Changing an antibody Fv against a Pseudomonas DUF3077 protein

The target was a DUF3077 domain-containing protein from the Pseudomonas aeruginosa group.

Target sequence: MKDITTSEYSFDTCGEASKRQLLLSVKQGIDALDALENAVFLIGSAKEPIFSAAMGEQPLEHNPAWLVHHALQTAEAVIYGVIAGMEDKKEGSK

Starting Fv, numbered sequentially along each chain: VH: EVKLEESGGGLVQPGGSMKLSCVASGFKIIKLIYNWVRQSPEKGLEWVAEIEEDFLTEVTYYAESVKGRFTISSDKSKRSVYLQMNNLRAEDTGIYFCSLEYLNRWYWGQGTLVTVSS VL: QAVVTQESALTTSPGETVTLTCRSSTGDVLSGYQVNWVQEKPDHLFTGLIGGTSIRNPGVPARFSGSLIGDKAALTITGAQTDDEAIYFCALWAGDELVFGGGTKLTVL

Computed backbone of the complex, before any changes:
Amino acid sequence: MKDITTSEYSFDTCGEASKRQLLLSVKQGIDALDALENAVFLIGSAKEPIFSAAMGEQPLEHNPAWLVHHALQTAEAVIYGVIAGMEDKKEGSK
Amino acid sequence: EVKLEESGGGLVQPGGSMKLSCVASGFKIIKLIYNWVRQSPEKGLEWVAEIEEDFLTEVTYYAESVKGRFTISSDKSKRSVYLQMNNLRAEDTGIYFCSLEYLNRWYWGQGTLVTVSS
Amino acid sequence: QAVVTQESALTTSPGETVTLTCRSSTGDVLSGYQVNWVQEKPDHLFTGLIGGTSIRNPGVPARFSGSLIGDKAALTITGAQTDDEAIYFCALWAGDELVFGGGTKLTVL
């Protein structure tokens, strides 16, 4: 039952030479449940500074905001890697 | 399976207008990047416009040759993307393809012919 | 204005390995740059093969692979088949613009 794995998914646009210069990628072949657990961790880590800003305790701007954005972007990429892995398995299943 | 179907092409006179549609299916509604690409004997494949859809944002880009004349747009609820073409010129003649970038993979439709001629 | 250059034509035989290349006028095609490959068959039938330089679309035969070779992107067909006879385009981004190569006509004899 643990034969669903991630597919490669590149993300995190960097530089000015091309809008498709992507710095990071989700590795192919990672166990889907392990990958999703990591995504949940990243999302959980991002929630606290957002909650603090909503409560008026600390503004969320500049470097802290970029860290939250990156954590969420990474979690999103992990989820896309899992979705792609599931869809690739369906297409390759004959 | 991802499928794209273009429609709306045909014959139009120079200076005229035309709207192309592309209906897409077979994917989850997550980050989607659509392109219109056209093919002609003179220029081969030529990128025309892009729309990047994320949950709350849309970002559009245009080839210099069509800026101010063409508008790309989408309707997420209809899984559709459109290309409004105004002030058409003979050099706009070609087969127009809708393409979709989904999960770092590219998918293409079958194309719709646009002929700009008197 | 960026130019993407491909071989205009290549000929191979069934069972042979053939490599098509894709070069950018803006510089070397680096590992972070995303290159796409698409196959055109008659009558203007386009099928996406490779996205993200090396990621095969679902359903694309394993004999197609994408990679970087030297300063260029490459599409390799390992064990070419007669129905691989087609025109192959690569595309990459320069700035905000998607730029296509002129296409390589592959003949399989």

All structures and binding outcomes here were computed, not measured.

The first design, light G32N with light Y33K, was predicted to impair binding. G32 had made a backbone hydrogen bond with target L22, and Y33 had rested against target Q21. Both contacts disappeared, with asparagine only grazing the target. Glycine's flexibility and tyrosine's broad ring may suit this loop-to-loop fit.

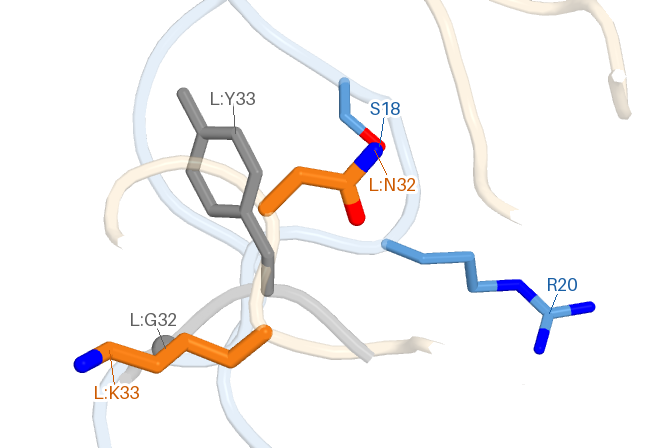
Light G32N and Y33K near target S18 and R20, with the old binder overlaid on the new pose (old side chains gray, new orange, target blue). Dashes in these pictures mark polar contacts in a single prediction; the text follows the consensus of the predictions, so the two can differ.

Heavy L103M with heavy R105G was expected to hurt. Methionine covered the same helical patch as leucine, target Y80, I83 and A84, but glycine gave up the salt bridge to target D88. Neighbouring heavy Y102 and N104 also lost contacts, suggesting a wider disturbance of CDR-H3.

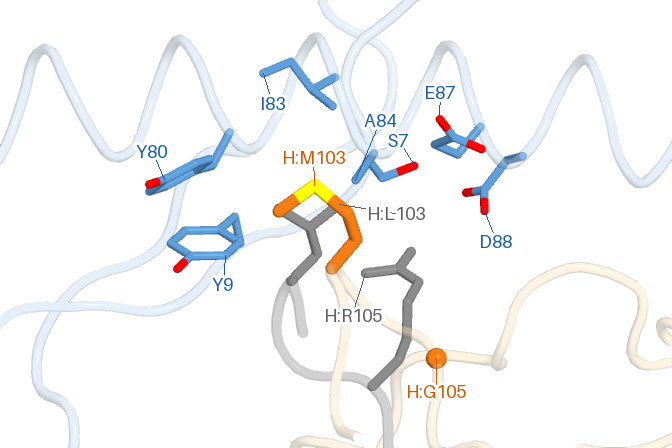
Heavy L103M and R105G near target Y80, I83, A84 and D88.

Heavy Y34W with light D96N was predicted to improve binding, and became the parent sequence. Neither ring at heavy 34 touched the target consistently. Light D96 had only brushed target K19, whereas asparagine settled against target S18. A neutral amide may fit there better, though the tryptophan could have contributed indirectly.

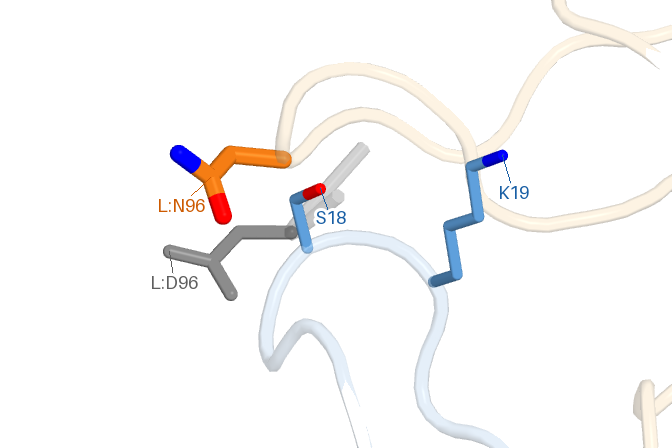
Light D96N near target S18 and K19.

Combining heavy F55Y and R105K with light G32L and G95D made the Fv far less likely to bind, by the model. Lysine kept the salt bridge to target D88, and heavy 55 and light 95 stayed marginal. Light L32 traded the backbone bond with target L22 for packing on Q21, while light Y33 and Q34 lost contacts with target Q21 and R20. This hinted at a displaced CDR-L1.

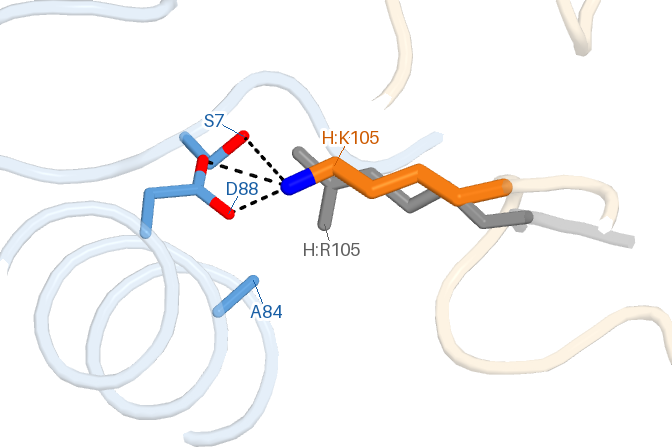
Heavy R105K near target A84 and D88.

Light S31G with light N96R was predicted to be deleterious. Glycine lost serine's faint touch on target Q21, and arginine scarcely reached target S18, where asparagine had packed. A long cation may sit poorly near the basic target K19 and R20.

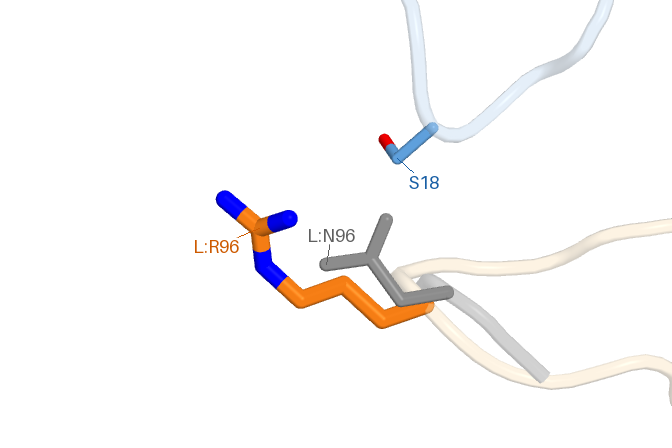
Light N96R near target S18.

Heavy K28L with heavy N104Q was expected to help, and both changes were carried forward. Lysine had hardly reached target E87, but leucine lay against target I83, a natural hydrophobic pairing. Glutamine kept the packing on target Y9 and the bond to the S10 backbone, and added packing on S10. Heavy K31 also gained a backbone hydrogen bond to target Y80.

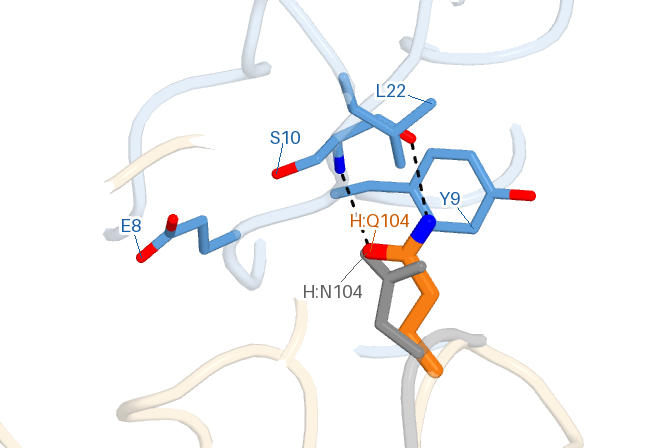
Heavy N104Q near target Y9 and S10.

Heavy I29E, T57K, Q104N and W106F together were predicted to boost binding, giving a new parent sequence. Restoring asparagine removed the extra packing on target S10 but preserved the hydrogen bond. The other three positions had no lasting target contact before or after, so the contacts did not explain the gain.

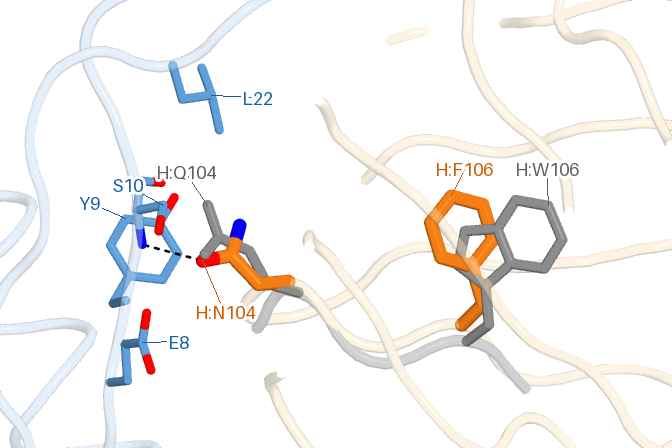
Heavy Q104N and W106F near target Y9 and S10.

Heavy K31P with heavy N104Q was predicted to diminish binding. Glutamine again packed on target S10, but proline lost both the backbone bond and the packing that K31 had made with target Y80. Proline has no backbone NH and restricts loop shape, which could explain the loss.

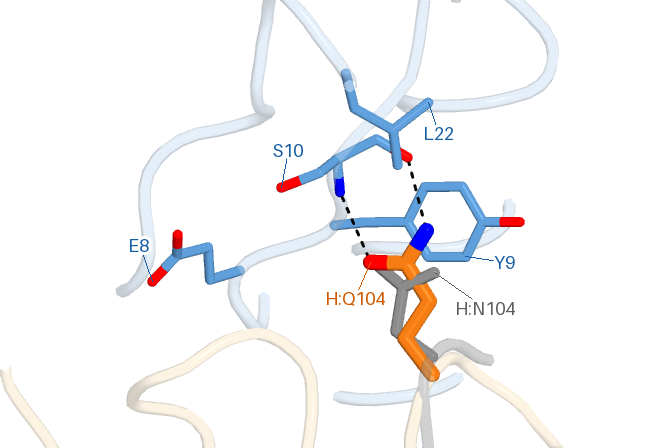
Heavy N104Q beside target Y9 and S10.

Heavy F55Y with light G32L, Y33F and I55K was expected to hurt badly. Heavy 55 remained peripheral, and light K55 replaced packing on target E8 with hydrogen bonds to S7 and the E8 backbone. Light L32 moved from target L22 to Q21, and light F33 from target K19 and Q21 to A17. Three nearby light-chain hydrogen bonds vanished, again suggesting a shifted CDR-L1, and new heavy-chain salt bridges did not compensate.

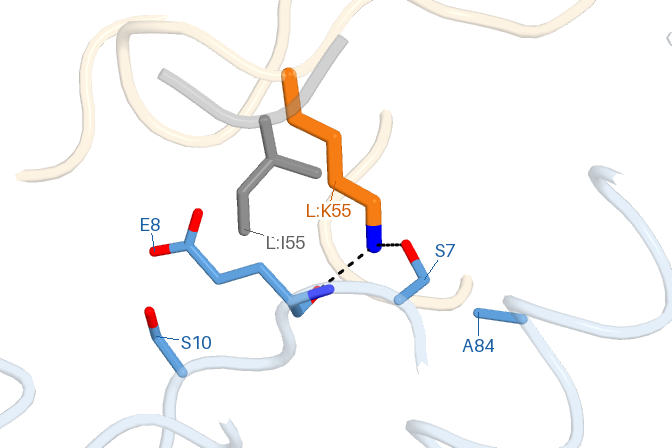
Light I55K near target S7 and E8.

A large drop in binding was predicted for heavy R105N with light A94Y. Short, neutral asparagine lost the salt bridge to target D88. Tyrosine barely met the target, while light W93 and N96 lost their packing on target K19 and S18, perhaps because the bulky ring rearranged CDR-L3.

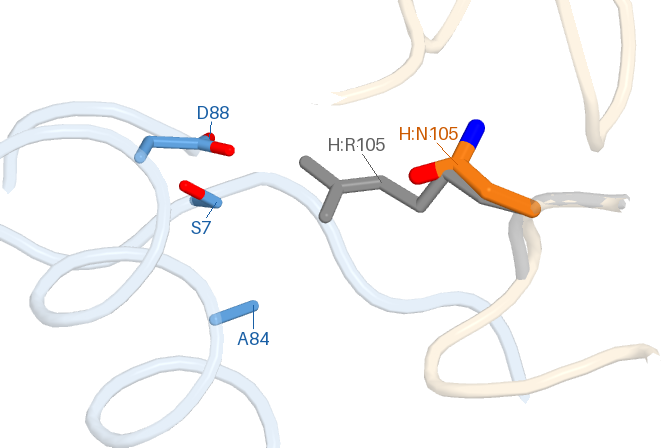
Heavy R105N near target D88.

Heavy K31P with light Q34L was predicted to be strongly deleterious. Proline again loosened the hold on target Y80. Leucine still touched target L22, but lacking glutamine's amide, it could not reproduce the hydrogen bond to the target R20 backbone.

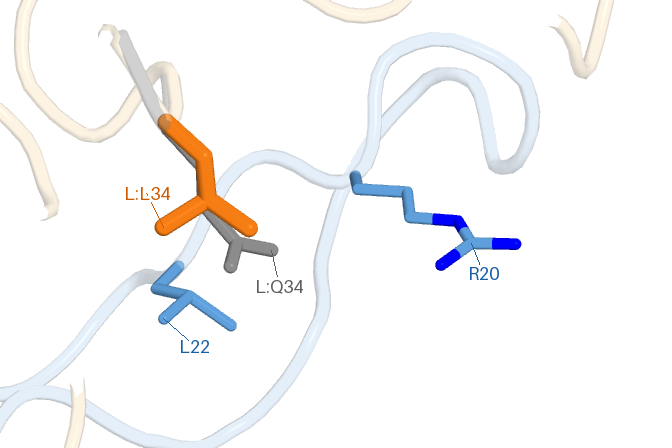
Light Q34L near target R20 and L22.

With heavy E50M and light Q34R, the Fv was much less likely to bind, by the model. Methionine gave up the salt bridge to target R20, and arginine replaced a hydrogen bond to that residue's backbone with a nearby positive charge. Heavy E52 picked up a salt bridge to R20, but the surroundings probably still suited a buried cation less well.

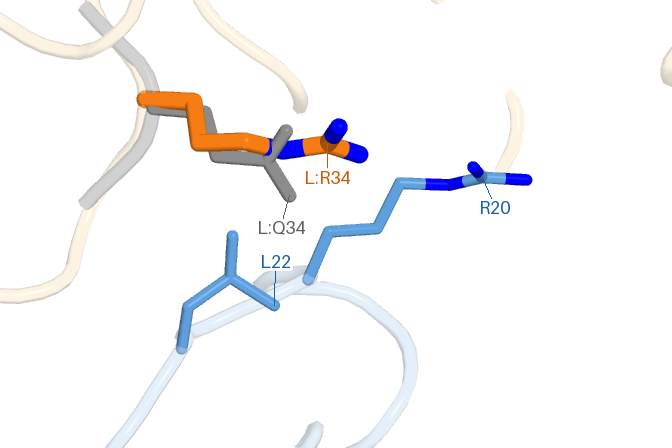
Light Q34R near target R20 and L22.

Heavy R105M with light L30W was predicted to impair binding severely. Methionine offered length without charge, and the pairing with target D88 was lost. Tryptophan packed on target Q21, which leucine had only skimmed, but light T26 and S31 lost hydrogen bonds to target K19 and Q21.

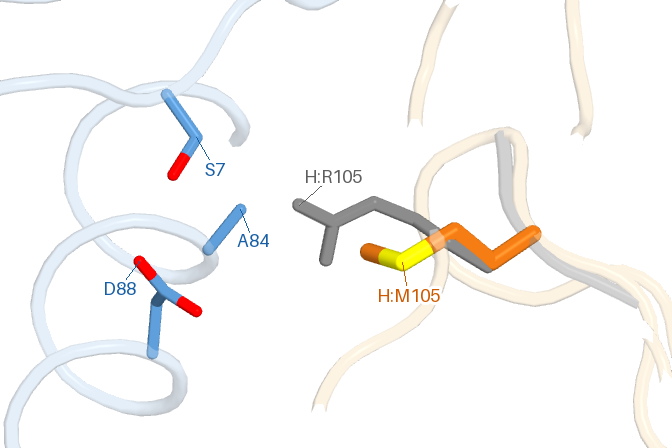
Heavy R105M near target D88.

Heavy L32N with heavy N104Q was expected to hurt. Glutamine added its usual packing on target S10. Position 32 had no steady target contact either way, yet heavy K31 lost its bond to target Y80, so the leucine may have supported CDR-H1 from behind.

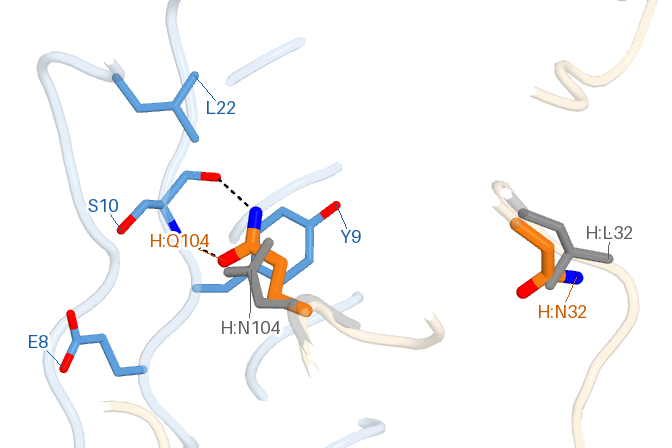
Heavy N104Q and L32N with target Y9 and S10.

Heavy N104Q with light S31A was predicted to be neutral, and the parent sequence stayed. Alanine kept the bond to target Q21, which came from the backbone and needed no hydroxyl. Glutamine's additional contact with target S10 brought no evident benefit in this pairing.

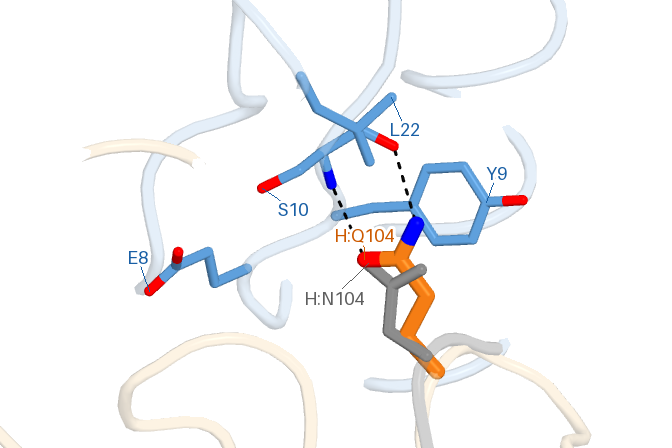
Heavy N104Q next to target Y9 and S10.

Binding was predicted to diminish with heavy Y102R and light V29I. Tyrosine had both packed on and hydrogen-bonded to target E87, and arginine made a salt bridge instead. Light 29 stayed off the target. Heavy L28 and K31 lost contacts with target I83 and Y80, so the new charge pair may have come at the expense of the neighbouring fit.

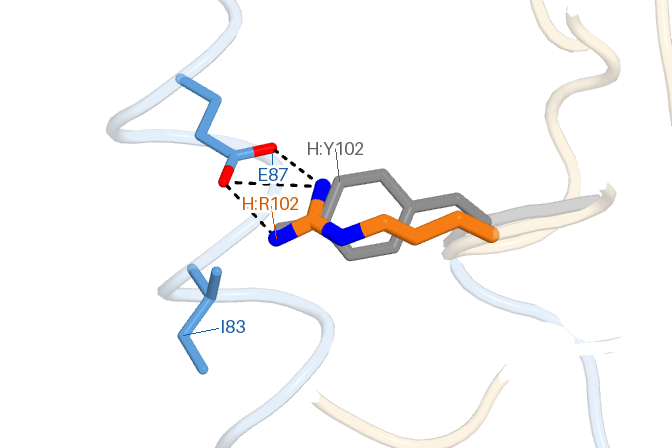
Heavy Y102R near target I83 and E87.

Heavy N104R with heavy R105Q was predicted to be deleterious. Arginine at 104 preserved the contacts with target Y9 and S10, but did not take over the salt bridge to D88 that glutamine lost. Light T26, S31 and Q34 also lost hydrogen bonds to the target.

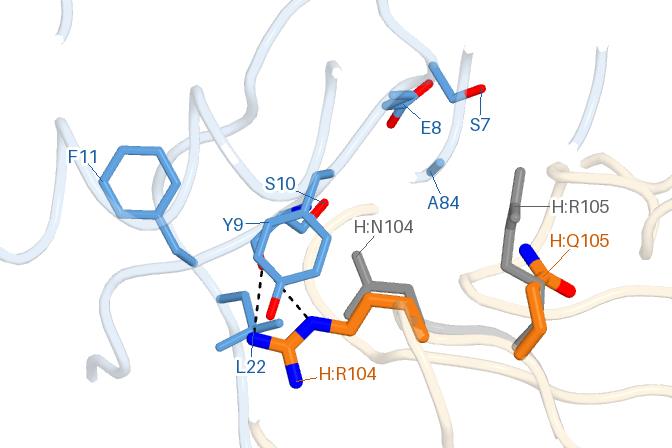
Heavy N104R and R105Q near target Y9, S10 and A84.

Heavy K31W with light P58H was expected to hurt greatly. Tryptophan retained both contacts with target Y80, while histidine packed on target D88 in place of proline's contact with E91. Light T26 and S31 lost their hydrogen bonds, but the contacts only partly explained so large a drop.

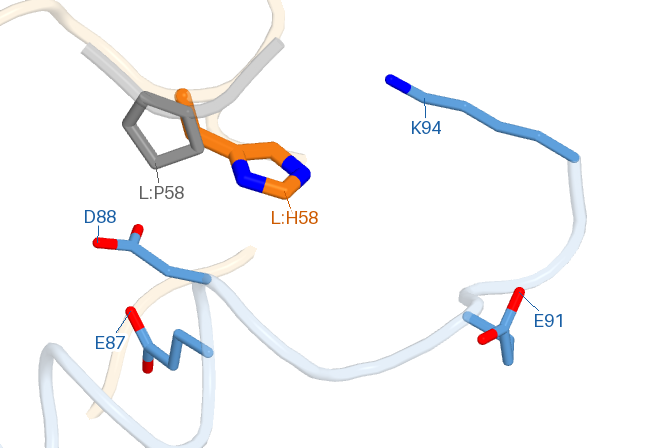
Light P58H near target D88 and E91.

The best design overall carried heavy K28L, I29E, Y34W, T57K and W106F plus light D96N. It was far more likely to bind than the starting Fv, by the model, and its predicted interface was confident.

Its sequence: VH: EVKLEESGGGLVQPGGSMKLSCVASGFLEIKLIWNWVRQSPEKGLEWVAEIEEDFLKEVTYYAESVKGRFTISSDKSKRSVYLQMNNLRAEDTGIYFCSLEYLNRFYWGQGTLVTVSS VL: QAVVTQESALTTSPGETVTLTCRSSTGDVLSGYQVNWVQEKPDHLFTGLIGGTSIRNPGVPARFSGSLIGDKAALTITGAQTDDEAIYFCALWAGNELVFGGGTKLTVL

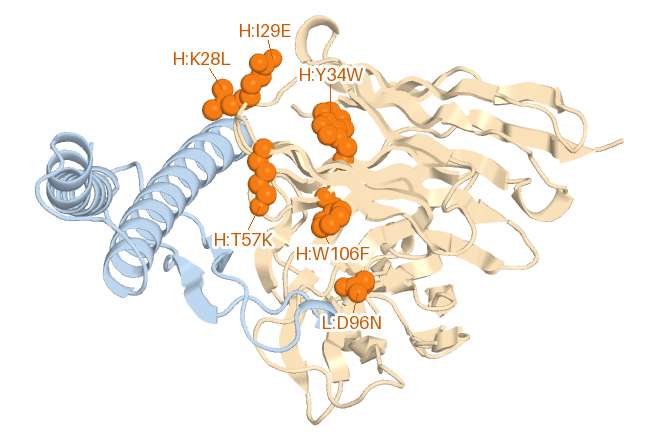
The whole final complex, with the target pale blue, the binder pale orange and side chains that differ from the start as orange spheres.

Changes always came in groups, so preferences at single positions were inferences. On the target helix, the predictions favored hydrophobic side chains at heavy 28, 30 and 103 against Y80, I83 and A84, with heavy K31 on Y80 and heavy Y102 on E87. They favored arginine at heavy 105 for target D88, since every design replacing it fared worse, even with lysine. An amide at heavy 104 suited target Y9 and S10, with no clear preference between asparagine and glutamine.

Around target S18 to L22, the predictions favored an acid at heavy 50 for R20, glycine at light 32, tyrosine at light 33, and neutral amides at light 34 and 96, with light W93 covering target K19 and R20. They disfavored proline at heavy 31, added bulk at light 30, 32 and 94, and new positive charge near target R20. Above all, they favored keeping the CDR-L1 hydrogen bonds, whose loss recurred in poorer designs even when new contacts appeared.